Researcher: The target is protoporphyrinogen IX dehydrogenase [quinone] from Pseudomonadota: MSALLLYCSTDGQTKKIITQIANELRQHGYECDVRDLTSVQQSLNLDTYKKVLIGASIRYGHFNKALDKFITRHLVQLNNMPTAFFGVNLTARKEEKSTPETNSYIRKFLDKTPWKPVLTSVFAGALLYPRYKWIDRVMIQLIMKMTDGETDPTKEIEYTDWNKVSEFANKFTQIE

The starting design is a 64-residue minibinder: MLSEEEIEDLALLAFFGDEIKEYGSVENYVKEFDVDEEDEAFWFLLKKYLKALKKYKIKYAKLQ

Structure prediction before any mutation:
């Protein structure tokens, strides 16, 4: 069974999450093609895949434009096959914002998009200060100051719930 | 040499300056991304950007 796994990652955490999902799917006998959504060619043919998963991160309140561009280009096919979506953001580290219905970024996206994935989730990302460009480091420090979060630029903190990621991977094997 | 506040101001000016320039105005940027009125982090950053812009008298990006 062949699955296409597409990601938009700003700091590598979304790539890490979808890579782990791919590894778990391969243990279930899937052939996984993992690709960066920002570098996918317009000629990509979805007919060769049984399922599609898209994972995307939010930074500064929005997704990369590549997400909407891909959805628009492939909308009819995406809505006629089993598809899933997950978002990644830091607000999902808070339990009250840890579902697609309670995370405002994910809820807003799903309400607006004409794409109707049958499975959705949201995962908390990571603070990866040493990997940020200086502008992003300062911007994220400002956001974290506002929320009484971690601002030490030497810290890396992974908020991702890997059990939740594994549960999602298992559910993905079951969508039709 | 540069204070923490000055570094923050420079980062805000650099980040939003490019984003606002692409869309022509703050209003167009907010509209394009359909920014949530309740997005506290976004509005916090934008307010600090506008304050920094006033402080340093940096004119809005115009086509040259």
């Amino acid at each position: 069974m062949s699955a296409l796994l597409l990601y938009c990652s700003t700091d590598g955490q979304t790539k890490k999450i979808i890579t782990q999902i791919a590894n778990e799917l391969r243990q279930h006998g899937y052939e996984c093609d993992v690709r960066d959504l920002t570098s996918v060619q317009q000629s990509l043919n979805l007919d060769t895949y049984k399922k599609v998963l898209i994972g995307a991160s939010i930074r500064y309140g929005h997704f990369n434009k590549a997400l909407d561009k891909f959805i628009t280009r492939h909308l009819v096919q995406l809505n006629n096959m089993p598809t899933a979506f997950f978002g990644v953001n830091l607000t999902a580290r808070k339990e009250e914002k840890s579902t697609p219905e309670t995370n405002s970024y994910i809820r807003k996206f799903l309400d607006k998009t004409p794409w109707k994935p049958v499975l959705t989730s949201v995962f908390a990302g990571a603070l990866l200060y040493p990997r940020y460009k200086w502008i992003d480091r300062v911007m994220i420090q400002l956001i974290m100051k506002m929320t009484d979060g971690e601002t030490d630029p030497t810290k890396e903190i992974e908020y991702t719930d890997w059990n939740k990621v594994s549960e999602f991977a298992n559910k993905f094997t079951q969508i039709e | 040499m540069l204070s923490e506040e000055e570094i923050e101001d420079l980062a805000l000016l650099a980040f939003f300056g490019d984003e606002i320039k692409e869309y022509g105005s703050v209003e167009n940027y907010v509209k394009e991304f359909d920014v949530d009125e309740e997005d506290e982090a976004f509005w916090f950053l934008l307010k600090k950007y506008l304050k920094a812009l006033k402080k340093y008298k940096i004119k809005y990006a115009k086509l040259q």

How does it sit?

Modeller: The structures and binding effects here, however plausible, are computed rather than measured. The binder's first and third helices cover a hydrophobic target surface including Trp134, Ile135, Val138, Met139, Leu142, Ile143 and Met146. Binder Phe15 reaches target Tyr60, while acidic binder residues pair with surrounding lysines.

Researcher: What about E8L+F15I+E22Q+L45V?

Modeller: Binder Glu8 and Glu22 pair with target Lys145 and Lys65, while Phe15 and Leu45 share target Met139. The mutant scores far below the start. It has no reliable pose, so contacts cannot explain the drop.

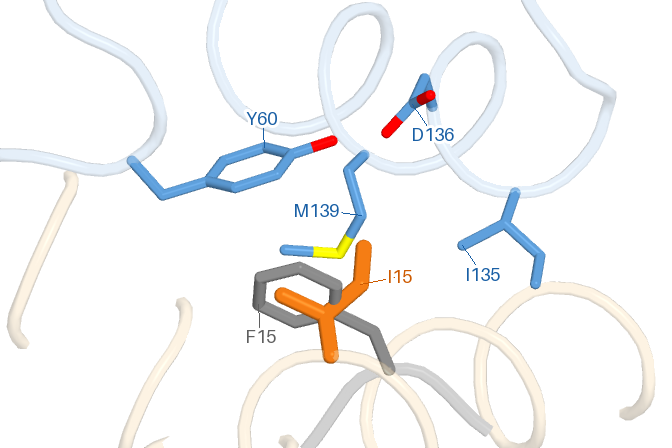
F15I beside target Tyr60, Ile135 and Met139, with the old side chain gray, the new orange and target residues blue. The close-ups each come from a single predicted structure, whose polar contacts are dashed; the text goes by what most predictions agree on, which may be fewer bonds.

Researcher: And A14I, where alanine touches target Ile135?

Modeller: The predicted effect is positive, making this the parent for subsequent swaps. Ile14 reaches both Trp134 and Ile135 on the target, and binder Leu10 also meets that tryptophan. The larger side chain probably covers this hydrophobic patch more fully.

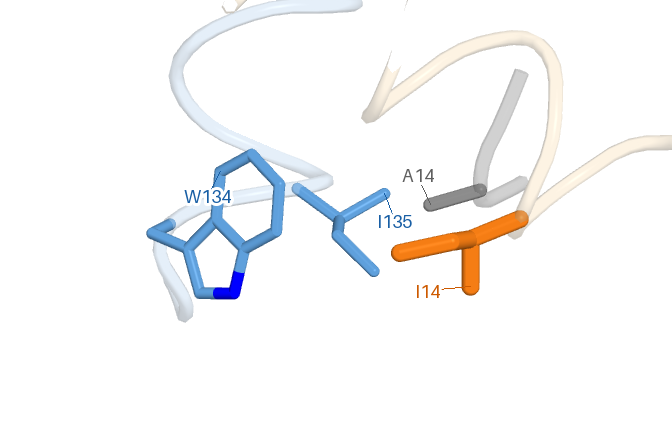
A14I beside target Trp134 and Ile135.

Researcher: How does I7L+A11G+D34S+D39E fare?

Modeller: Binder Ala11 rests on target Trp134, Ile135 and Val138, a patch Ile7 grazes. Asp34 and Asp39 hydrogen-bond to target Lys108 and Tyr105. This is predicted to be very damaging. Gly11 only skims the patch, and the third helix loses packing. Glycine may leave a gap and loosen its helix, though no swap is isolated.

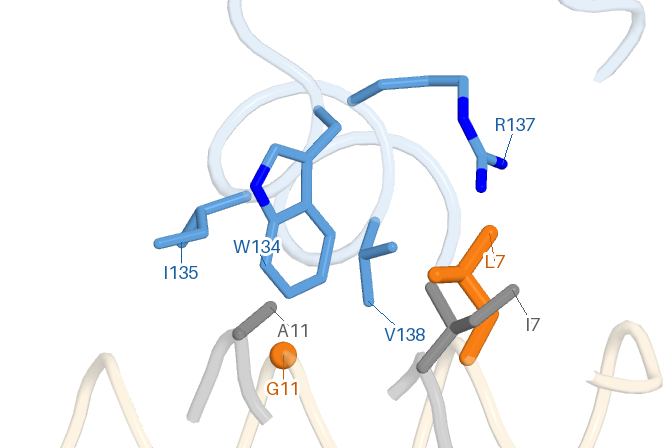
A11G and I7L near target Trp134, Ile135, Arg137 and Val138.

Researcher: What of L10F+D18K+F42L+L50F?

Modeller: Leu10 lies against target Trp134, Phe42 brushes target Tyr60, and the others lack steady contacts. The mutant scores above the parent and replaces it. Leu42 settles against target Tyr60 and Ile143, while Phe10 only grazes the tryptophan. Binder Asp36 and Glu37 gain salt bridges to target Lys97 and Lys94 as those to Lys145 disappear. Leucine may fit position 42 better, but the credit belongs to the set.

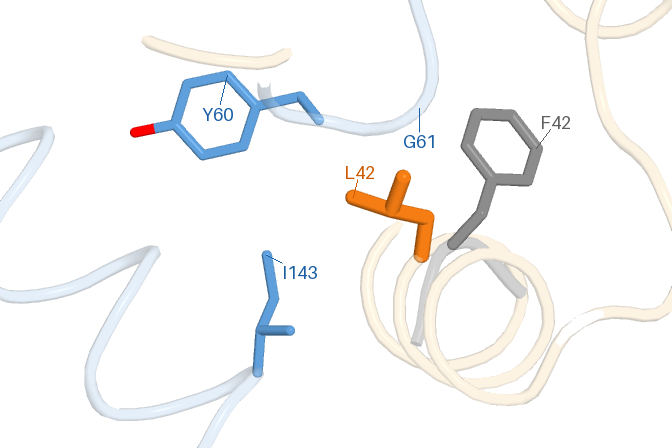
F42L beside target Tyr60, Gly61 and Ile143.

Researcher: And D34Y, where aspartate pairs with target Lys108?

Modeller: It is predicted to be tolerated, and the parent stays. Tyrosine lies against target Tyr105 and Lys108, so packing may compensate for the lost salt bridge.

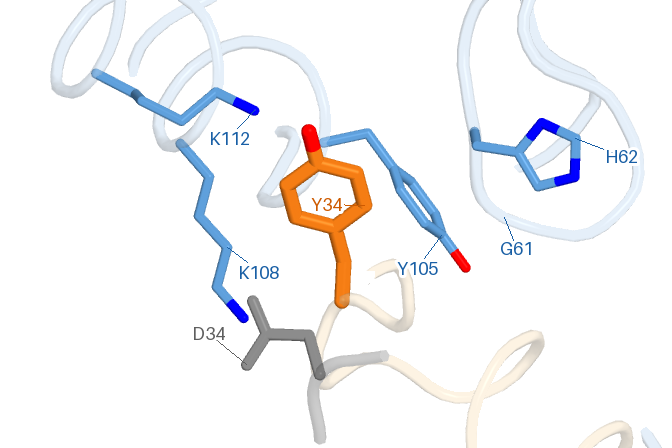
D34Y near target His62, Tyr105, Lys108 and Lys112.

Researcher: What happens with F16V+Y23Q+E32Q+D34N?

Modeller: Binder Phe16, Glu32 and Asp34 contact target Met139, His62 and Lys108 respectively, and Tyr23 brushes target His62 and Lys65. The predicted effect is negative. Contacts fade at all four positions, and binder Asp36 loses its salt bridge. Reduced hydrophobic bulk and negative charge may outweigh gains elsewhere.

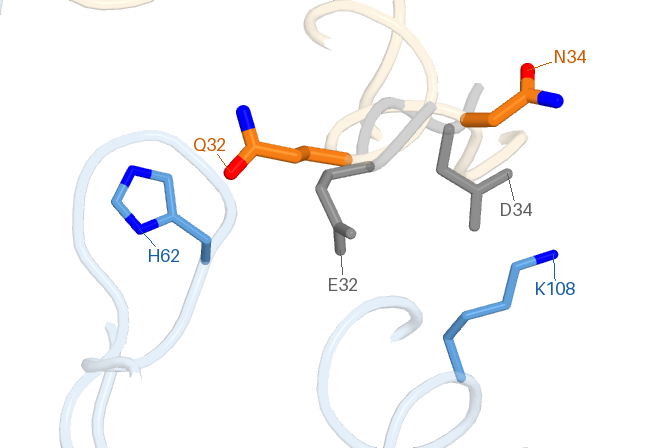
E32Q and D34N near target His62 and Lys108.

Researcher: And E22D, where glutamate has a backbone hydrogen bond with target Lys65?

Modeller: It scores level with the parent and is not kept. Asp22 has no steady partner, but binder Glu19 gains a hydrogen bond to target His62, perhaps offsetting the loss.

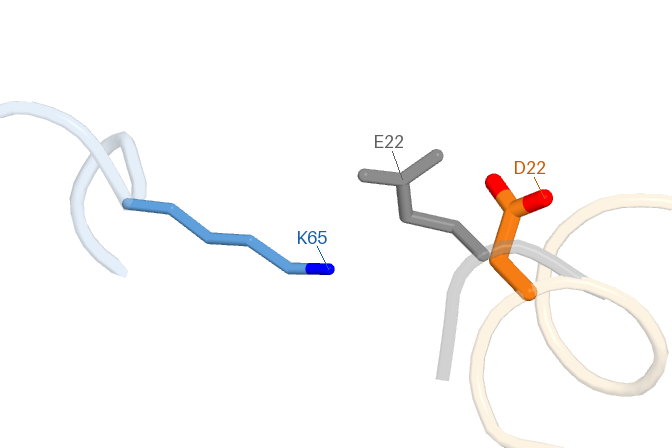
E22D beside target Lys65.

Researcher: How about E37Q+D39E?

Modeller: Glu37 pairs with target Lys94 and touches Thr147, while binder Asp39 hydrogen-bonds to target Tyr105. The predicted effect is neutral, so the parent stands. Neither replacement holds a contact, although binder Leu12 gains target Leu142. Those polar links appear dispensable here.

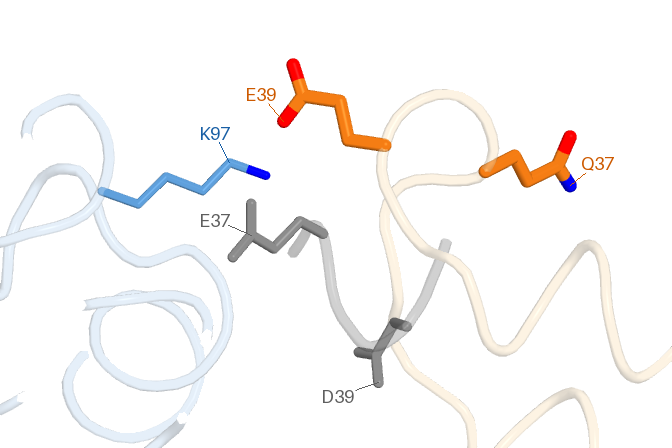
E37Q and D39E near target Lys97, with the old binder overlaid on the new pose.

Researcher: What does L12N+L42A do?

Modeller: Leu12 touches target Met139, and Leu42 sits against target Tyr60 and Ile143. The mutant scores far below the parent. Asn12 still reaches the methionine, but Ala42 loses both partners. Alanine is probably too short, and a polar amide may suit the hydrophobic surface poorly.

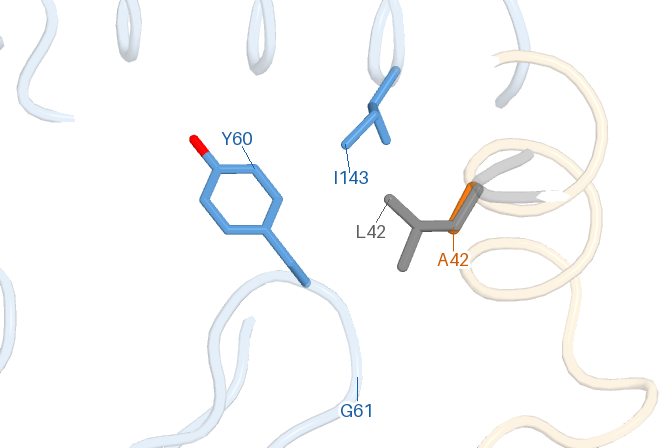
L42A beside target Tyr60, Gly61 and Ile143.

Researcher: And E37Y+L45V?

Modeller: Glu37 contacts target Lys94 and Thr147, and Leu45 covers target Leu142 and Met146. The pair is predicted to be damaging. Tyr37 finds no lasting partner, and Val45 trades target Met146 for Met139. Since glutamine was tolerated at 37, suspicion leans toward valine, which is shorter than leucine and less suited to helices, though tyrosine may contribute.

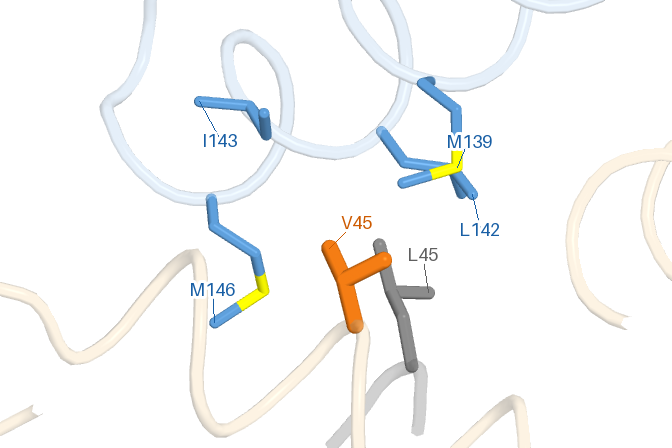
L45V among target Met139, Leu142, Ile143 and Met146.

Researcher: What about L45F alone, at that same contact with target Leu142 and Met146?

Modeller: It scores about the same as the parent, which stays. Phenylalanine keeps both partners, suggesting room for a larger hydrophobic group but no reward for it.

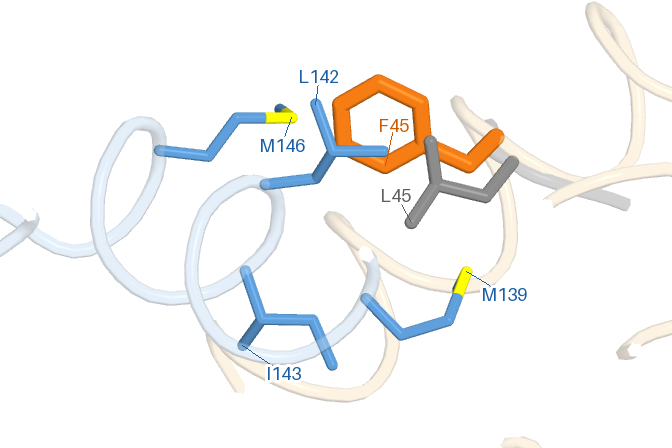
L45F among target Met139, Leu142, Ile143 and Met146.

Researcher: And F33G, where the loop's phenylalanine leans on target His62?

Modeller: Its predicted effect is negative. That contact goes, as do salt bridges to target Lys94 and Lys97, although those to Lys145 return. Glycine may make the loop too flexible to position the nearby acids.

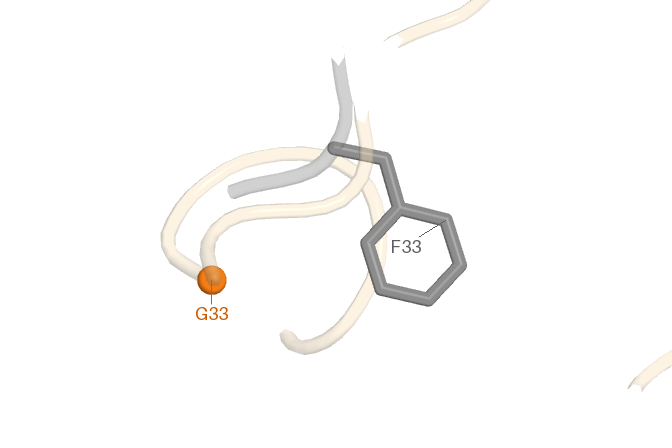
F33G, with the old binder overlaid on the new pose and no target residue close enough to draw.

Researcher: How about V35N+E40R, where neither original residue steadily touches the target?

Modeller: This mutant is predicted to be advantageous and becomes the parent. Asn35 has no steady partner, and Arg40 merely grazes target Met146. Target His62 gains a hydrogen bond from binder Glu19 and loses its contact with binder Glu32. These small shifts do not clearly explain the gain.

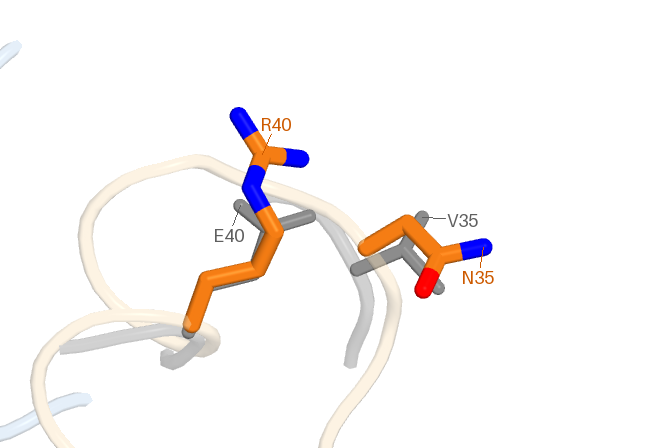
E40R and V35N, with no target residue close enough to draw.

Researcher: What of F44Y+K57G?

Modeller: Phe44 rests on target Met146, while binder Lys57 has no regular contact. The swaps are predicted to be tolerated, but are not carried forward. Tyr44 keeps the methionine contact, probably because the aromatic ring is preserved.

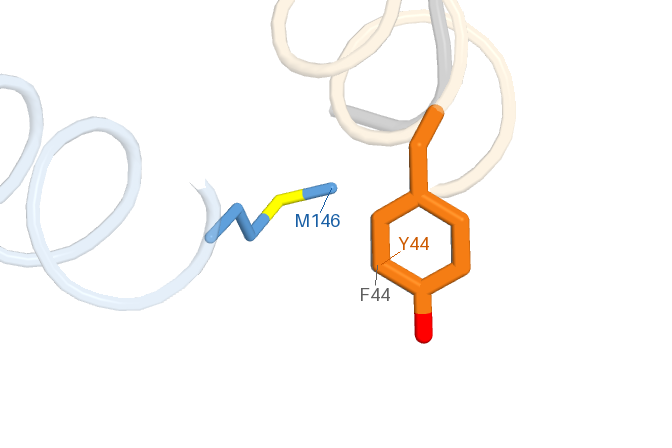
F44Y beside target Met146.

Researcher: And F15W+D39V+L42Y+L45F?

Modeller: Binder Phe15 and Leu42 share target Tyr60, Asp39 bonds to target Tyr105, and Leu45 covers target Leu142 and Met146. The predicted effect is strongly negative, and no dependable pose emerges. Three enlarged side chains may crowd the interface, even though L45F alone was tolerated in the previous parent.

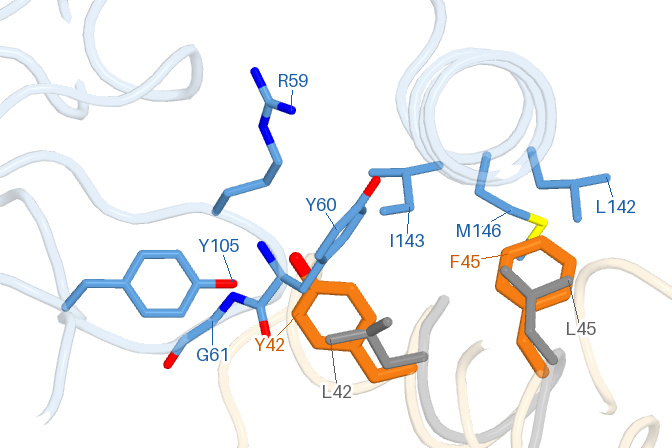
L42Y and L45F with target Tyr60, Tyr105, Leu142, Ile143 and Met146.

Researcher: How does D36P+E37P+D39P+L42Y fare?

Modeller: The three acids engage target Lys94, Lys97, Ser104 and Tyr105, and Leu42 touches target Tyr60. The mutant scores far below the parent. Tyr42 hydrogen-bonds to the target backbone at Tyr60 and Gly61, but the acids' salt bridges and hydrogen bonds vanish. The prolines may also distort the entry to the third helix.

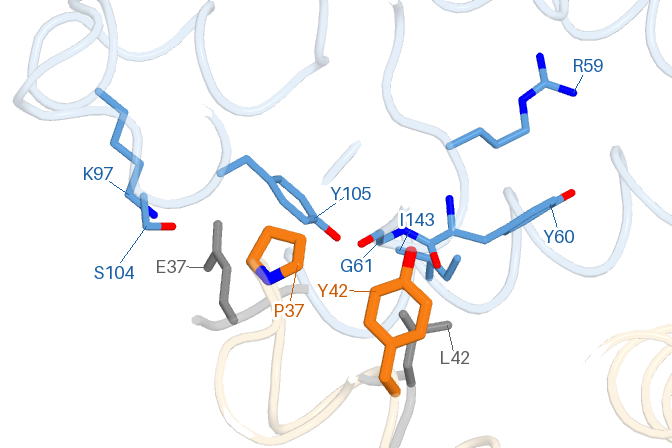
L42Y and E37P near target Tyr60, Gly61, Lys97 and Tyr105.

Researcher: What about E37D+E38K+F44L+L45P?

Modeller: Glu37 pairs with target Lys94 and Lys97, Glu38 lies against target Tyr105 and Ile143, and binder Phe44 and Leu45 share target Met146. This is predicted to be severely damaging. No trustworthy pose remains, but proline probably disrupts the helix, and the added lysine may repel the target's lysines.

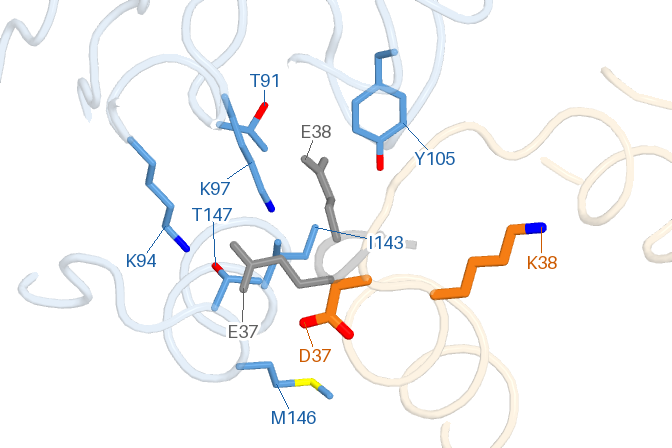
E38K and E37D near target Lys94, Lys97 and Tyr105, with the mutant overlaid on the parent's pose.

Researcher: And E19Q+E37A?

Modeller: Glu19 hydrogen-bonds to target His62, and Glu37 bridges target Lys94 and Lys97. It scores below the parent. Gln19 loses its bond, and Ala37 only brushes target Thr147. Losing both sets of polar contacts may be the cost, though neither swap can be blamed alone.

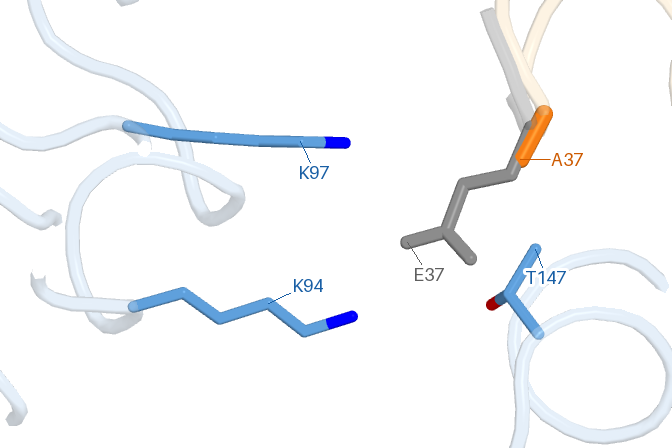
E37A near target Lys94, Lys97 and Thr147.

Researcher: Which design comes out best?

Modeller: The one carrying L10F+A14I+D18K+V35N+E40R+F42L+L50F, which scores far above the start and has a confidently predicted interface: MLSEEEIEDFALLIFFGKEIKEYGSVENYVKEFDNDEEDRALWFLLKKYFKALKKYKIKYAKLQ

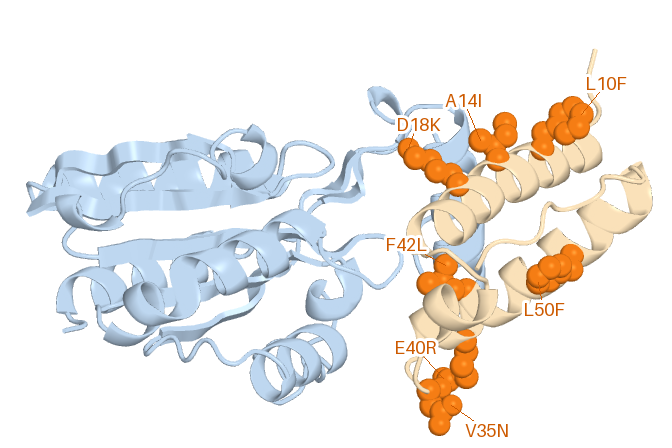
The final complex, with the target pale blue, the binder pale orange and side chains differing from the start as orange spheres.

Researcher: So what does this target want from a binder?

Modeller: The predictions favor a hydrophobic core with an acidic edge. On the binder's first helix, Ile7, Ala11 and Ile14 cover the patch around target Trp134, with A14I the only gain traceable to one swap. Binder Leu12, Phe15 and Phe16 gather around target Met139. On the third helix, Leu42 meets target Tyr60, while positions 44 and 45 cover target Met146, accepting phenylalanine or tyrosine at 44 and leucine or phenylalanine at 45.

At the edge, binder acids at 32, 34, 36 and 37 face target Lys112, Lys108, Lys97 and Lys94, while Glu19 and Asp39 hydrogen-bond to target His62 and Tyr105. Some of these links can go without predicted cost, as D34Y and E37Q+D39E show.

The predictions disfavor glycine at binder position 33. Less certainly, because those swaps come in groups, they disfavor putting glycine or proline in the contact helices, shrinking the core leucines, enlarging several core residues together, or stripping acids broadly from the edge.